The target is a phage ABA sandwich domain-containing protein from Desulfovibrionaceae, with this sequence: MAEYTYESLEALLKERIGDAMPEGAMEDIHKALKITEKMEEDGWKFQLEDLSRGSMTETDWRATLKKDGKEFAGQSDHAALAVCVAVADAIVG

The starting design is a minibinder of 63 residues: MSEEERQIRIRELEAQIIALRKTIANLRIQLDQSEGNRKELKDQTWSAIDALVEAIAEYKALQ

Every structure here is a prediction, and every statement about binding is inferred from those models, with nothing measured.

The site has three parts. Target strands present the hydrophobic F46, L48 and W61 alongside the polar Q47 and acidic E49 and D50. A target loop, running from S52 to T59, offers backbone hydrogen-bonding groups, the basic R53 and the nonpolar M56. A helical flank contributes I29, H30, L33 and the acidic E37 and E40.

The binder lays two helices across this surface. On helix 1, E14, I17 and I18 gather around target M56, while R21 and R28 form salt bridges with target D50 and E49, respectively. On helix 2, K42 and W46 reach the helical flank, I49 and L52 rest against target W61, and Y59 and K60 meet the loop.

Each round makes one replacement in the template, meaning the best design so far, and is judged against it. Replacements always name binder residues.

## Round 1: R28Q

R28Q, in helix 1, leaves predicted affinity about the same. The arginine hydrogen-bonds to target Q47 and pairs with target E49. Glutamine, shorter and neutral, gives up both and bonds to the backbone of target L48, while binder V53 gains contact with target W61. The new interactions may offset the lost ones. The starting design remains the template.

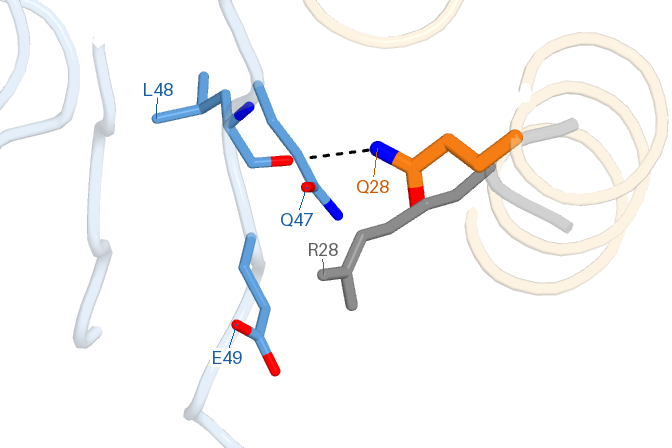
R28Q beside target Q47, L48 and E49, with the old side chain in gray, the new one in orange and target residues in blue. Dashes in these pictures mark polar contacts in a single prediction; some don't hold up in repeat predictions, and the text doesn't count them.

## Round 2: K22E

With K22E, a charge reversal in helix 1, predicted affinity increases. The lysine has no consistent partner on the target, and the glutamate only grazes target R53. Charges act at a distance, however, so exchanging a positive charge for a negative one near that arginine plausibly helps.

The neighboring binder R21 also rearranges, leaving target G54 and the hydroxyl of target S52 to bond with the S52 backbone and lie against S52 and R53. Either effect could contribute. K22E is carried forward.

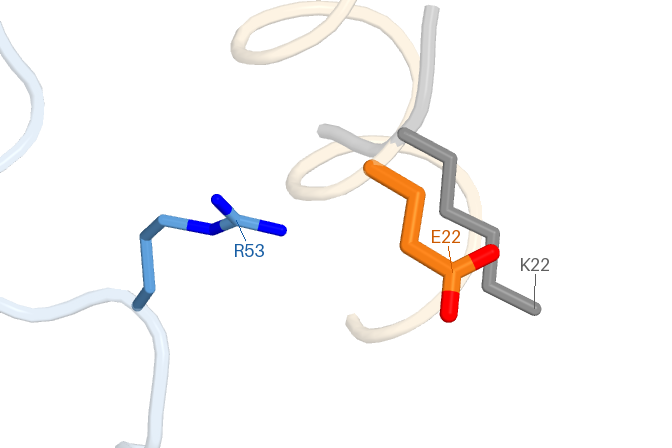
K22E shown with target R53.

## Round 3: K42L

The helix 2 replacement K42L ranks higher than the template. Lysine lies against target L33 and F46, hydrogen-bonds to target T36 and forms a salt bridge with target E40. Leucine keeps only the F46 contact. Elsewhere, binder K39 reaches target E37 and binder W46 reaches target A32 and A79, while binder D50 loses a hydrogen bond to target H30.

A likely reading is that leucine suits the aromatic neighbor without the cost of stripping water from a charged group, a cost that salt bridges do not always repay. K42L joins the template.

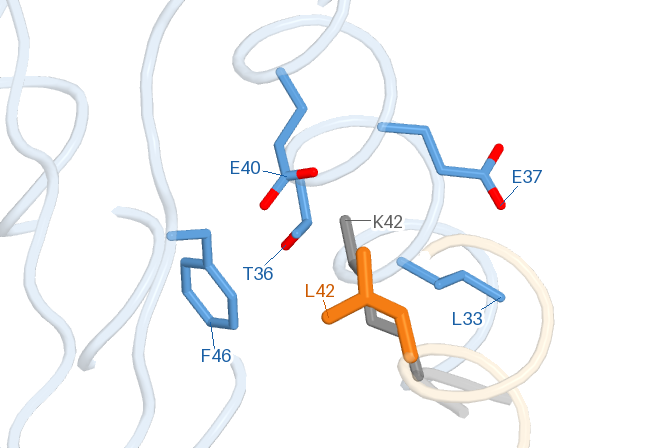
K42L among target L33, T36, E37, E40 and F46.

## Round 4: R28Y

Predicted affinity decreases with R28Y. The tyrosine leans on target Q47 and L48, replacing arginine's hydrogen bond to Q47 and its contact with target E49. Binder D32 gains a salt bridge with target K45, but binder K39 leaves target E37 and sits near the like-charged target K34. Binder W46 also trades target A32 and A79 for H30.

Glutamine gives up the same arginine contacts in round 1 without penalty, so the trouble more probably lies in accommodating a bulky ring. The replacement is dropped.

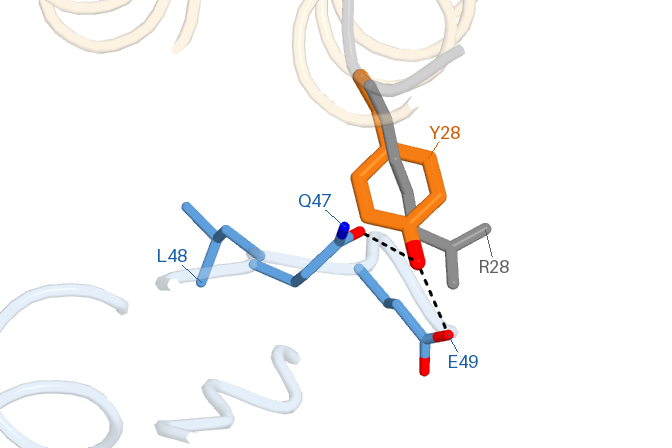
R28Y next to target Q47, L48 and E49.

## Round 5: R21M

R21M, in helix 1, is predicted to be severely damaging. In the template, arginine pairs with target D50 and hydrogen-bonds to the backbone of target S52, S55 and E58. Methionine is long and flexible too, but its side chain has neither a charge nor a hydrogen-bond donor.

The variant cannot be placed reliably on the target, so there are no new contacts to interpret. A sizeable nonpolar group may be a poor fit among these polar loop atoms. The template keeps R21.

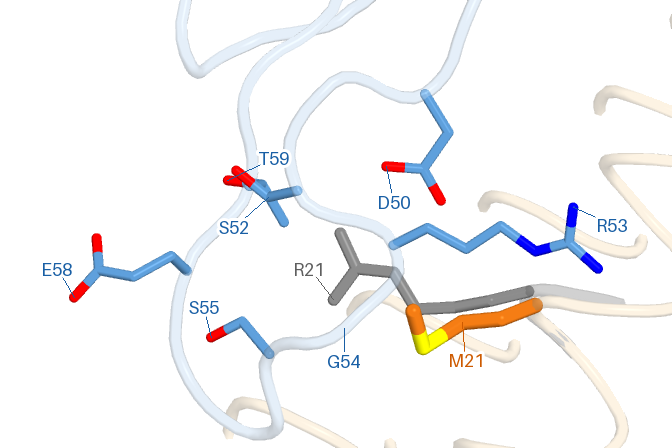
R21M, with the variant laid onto the template's pose, beside target D50 and loop residues S52 to T59.

## Round 6: I56V

Shortening a helix 2 side chain with I56V is predicted to be tolerated. Isoleucine and valine both touch target T57, which suggests that the smaller branched side chain is enough here. Farther along the helix, some contacts of binder K39, L42 and W46 are lost and W46 gains target H30, with no clear net effect. The template is unchanged.

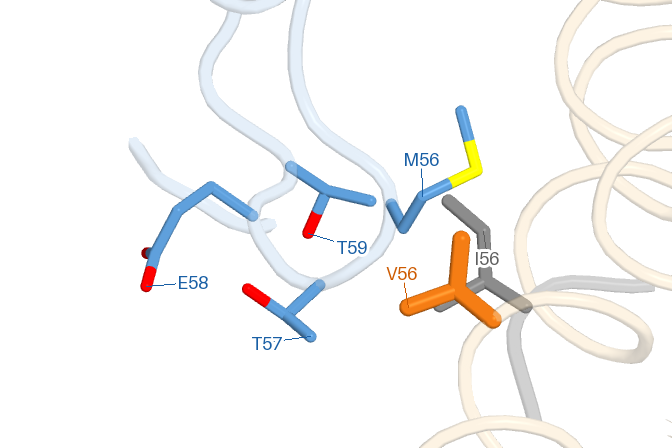
I56V alongside target M56, T57, E58 and T59.

## Round 7: I24S

Predicted affinity is far lower with I24S in helix 1. Isoleucine sits against the indole ring of target W61, which the small, polar serine hardly reaches. Binder R38 and L42 also lose their contacts with target F46, and binder K39 leaves target E37. New contacts from binder R28 and W46 do not make up the difference.

The size of the drop suggests that hydrophobic cover over target W61 is central to this interface. Serine's weaker preference for helices may add to the cost. I24 stays.

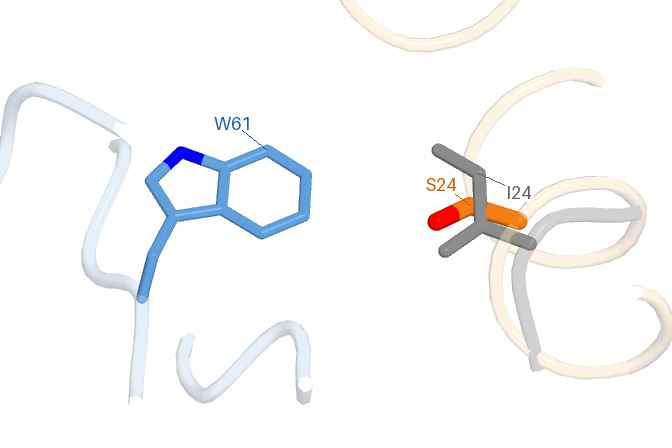
I24S shown with target W61.

## Round 8: W46G

W46G, which removes a whole side chain from helix 2, is predicted to be advantageous. Tryptophan contacts target I29, A32, L33, A79, A80 and V83, whereas glycine merely brushes target I29, H30 and L33. Binder D50 regains its hydrogen bond to target H30, and binder I49 loses contact with target L48.

These contacts do not readily explain the gain, especially as glycine usually destabilizes helices. One possibility is that the large ring crowds the target's helical flank, and the binder settles better without it. The template now carries K22E, K42L and W46G.

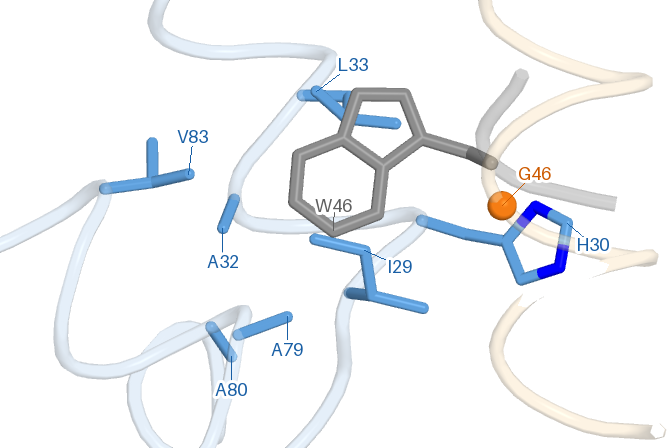
W46G with target I29, H30, A32, L33, A79, A80 and V83.

## Round 9: R28Q

On the updated template, R28Q again ranks about level. Arginine's hydrogen bond to target Q47 and contact with target E49 give way to a glancing approach to target L48, and binder T45 picks up target L33. Similar outcomes on two templates suggest that the arginine's polar contacts add little, perhaps because water competes well for them. R28 is retained.

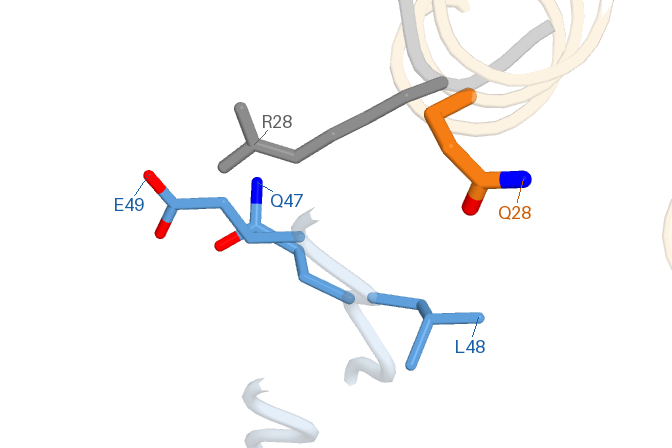
R28Q near target strand residues Q47, L48 and E49.

## Round 10: R21G

Predicted affinity holds steady with R21G. The salt bridge to target D50 and arginine's hydrogen bonds to the loop backbone disappear, leaving only a faint contact with target R53. Meanwhile binder I56 meets target M56, and binder K60 bonds to the backbone of target T57.

Helix 2 may compensate by holding another part of the loop, and glycine may leave room for water where methionine would not. The template has gained W46G since round 5, though, so the two replacements are not strictly comparable. R21G is not adopted.

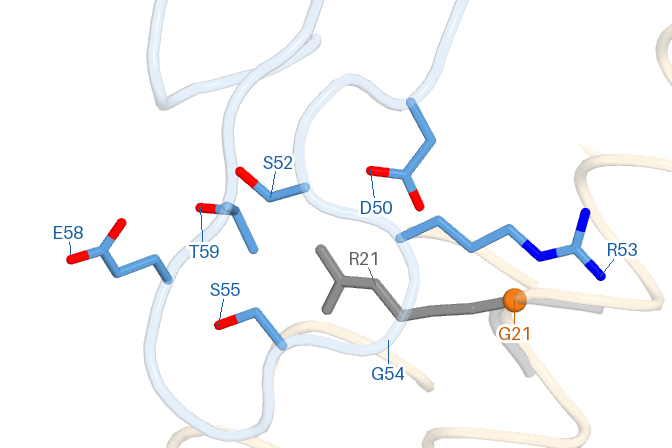
R21G with target D50 and the loop from S52 to T59.

## Round 11: A25S

A25S, in helix 1, makes no clear difference to predicted affinity. Alanine rests against target R53, and serine's hydroxyl turns that contact into a hydrogen bond. Both partners could otherwise bond to water, so the exchange probably yields little. The template keeps alanine.

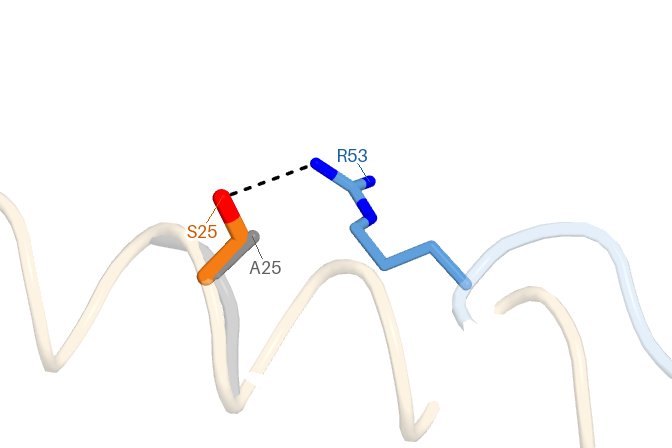
A25S beside target R53.

## Round 12: E14F

The E14F variant ranks alongside the template. At this helix 1 position, glutamate and phenylalanine both lie against target M56. An aromatic ring is usually a good partner for methionine, but binder I18 loses its own contact with M56, so one hydrophobic contact may simply displace another. E14 remains.

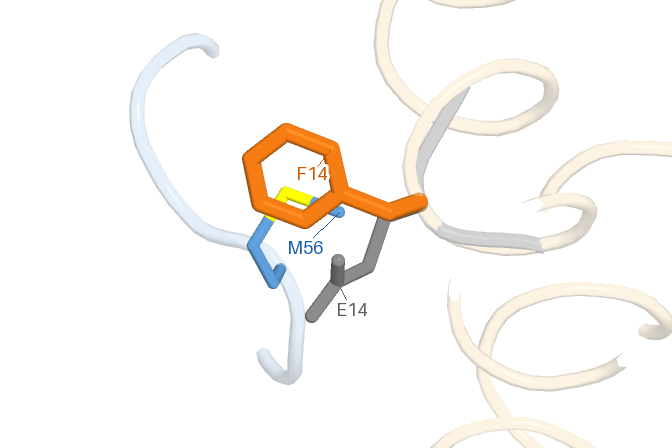
E14F next to target M56.

## Round 13: R21E

Reversing the charge with R21E lowers predicted affinity. Glutamate still touches target R53 and finds a hydrogen bond to the backbone of target G54, and binder I56 gains target M56. However, a negative charge now sits close to target D50, where arginine provides a salt bridge.

Glycine loses that bridge on the same template at no evident cost, which points to repulsion as the likelier cause. The replacement is set aside.

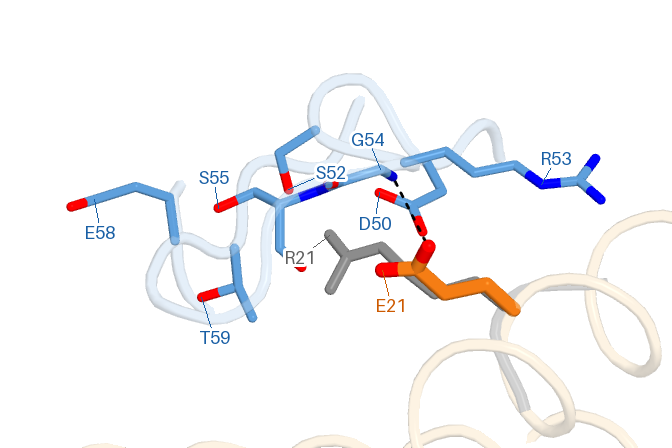
R21E shown with target D50 and loop residues including R53 and G54.

## Round 14: R38Y

R38Y, near the start of helix 2, is predicted to be tolerated. Tyrosine stays in contact with target E40 but cannot reproduce arginine's salt bridge to it. Binder D32 gains a salt bridge and a backbone hydrogen bond with target K45, which may balance the loss. The template stays as it is.

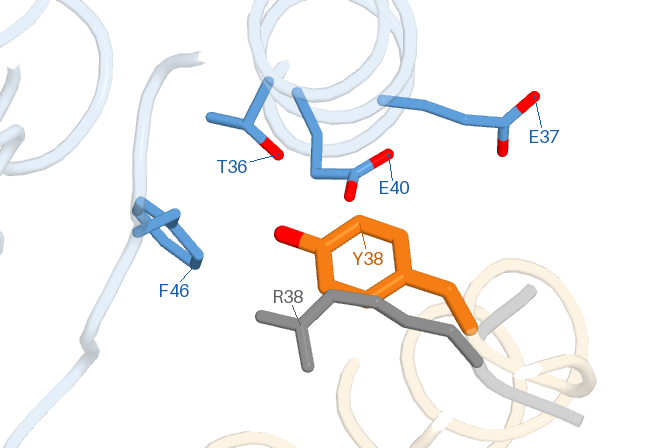
R38Y among target T36, E37, E40 and F46.

## Round 15: S47N

With S47N in helix 2, predicted affinity is essentially unchanged. Serine only just reaches target H30, while the longer asparagine hydrogen-bonds to it, and binder D32 adds a close contact with target Q47. The histidine already has a partner in binder D50, so another may be worth little. S47N is not carried forward.

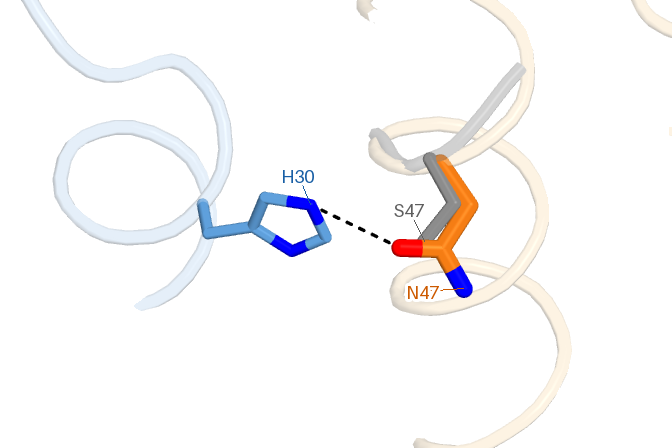
S47N beside target H30.

## Round 16: A25Q

A25Q ranks about the same as the template. Glutamine lies against target R53, as alanine does, and its amide adds no hydrogen bond to the target. Taken with the serine result, this suggests a position that accepts different sizes and polarities without rewarding them. A25 stays in place.

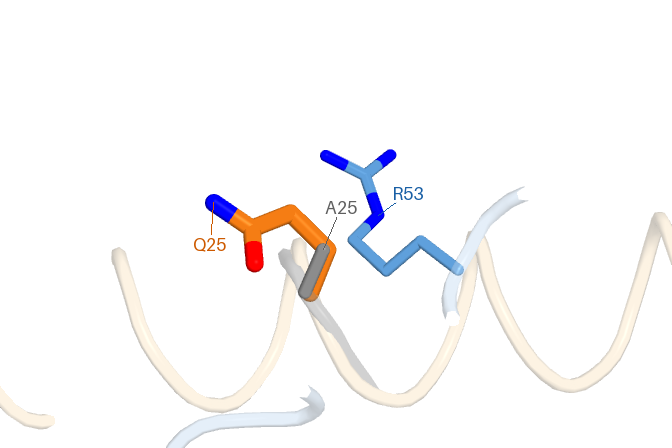
A25Q shown with target R53.

## Round 17: R21Q

R21Q leaves predicted affinity roughly where it is. Glutamine forgoes the salt bridge with target D50, but stays against target R53 and hydrogen-bonds to the backbone of target G54 and S55. As in the glycine variant, binder I56 gains target M56 and binder K60 bonds to the backbone of target T57. A neutral amide appears to suit the polar loop while avoiding glutamate's repulsion. The template keeps arginine.

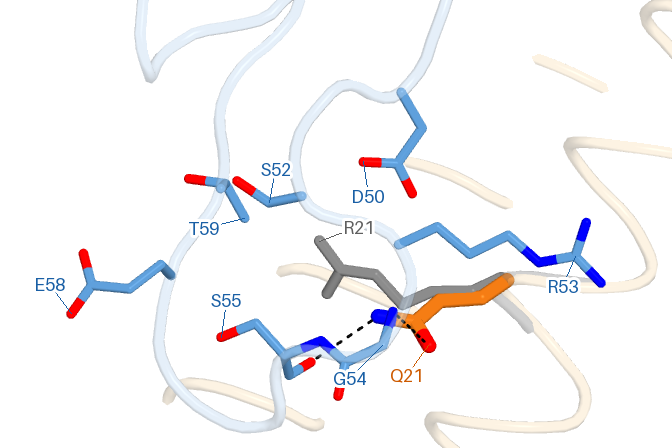
R21Q with target D50 and loop residues including R53, G54 and S55.

## The final design

The best design carries K22E, K42L and W46G: MSEEERQIRIRELEAQIIALRETIANLRIQLDQSEGNRKELLDQTGSAIDALVEAIAEYKALQ

It ranks far higher than the starting design, and its interface is predicted with confidence.

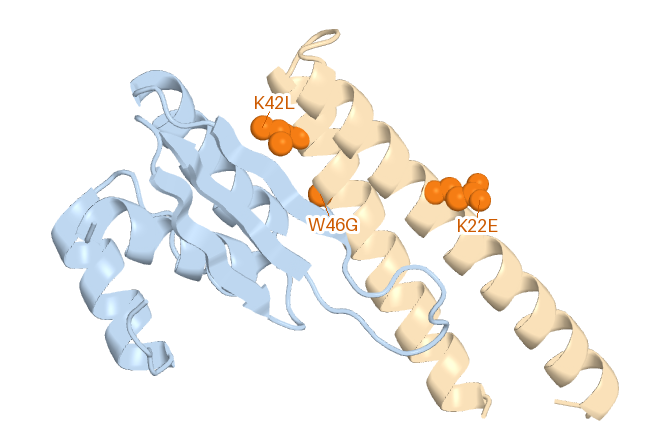
The whole final complex, with the target in pale blue, the binder in pale orange and the side chains that differ from the start as orange spheres.

## What this target wants from a binder

The predictions favor hydrophobic side chains over the target's aromatic strand residues. Binder I24, I49 and L52 cover target W61, and a small polar residue at position 24 is very costly. Beside target F46, leucine is preferred to lysine at binder position 42. Bulk is not always rewarded: glycine ranks above tryptophan at binder position 46, in a design where binder D43 and D50 hydrogen-bond to target H30.

Along the target loop, the predictions favor compatible charge and polarity. Binder position 22 does better with glutamate than lysine near target R53. Position 21 accepts arginine, glutamine or glycine, but glutamate near target D50 is best avoided, as is methionine, which was tried only while W46 was present. Binder E14, I17, I18, I56, Y59 and K60 supply the contacts around target M56 and T57, although only positions 14 and 56 were varied.

At binder position 28, the predictions favor arginine or glutamine over tyrosine. Positions 14, 25, 38, 47 and 56 tolerate the alternatives tried, and an added hydrogen bond at 25 or 47 brings no clear increase in predicted affinity.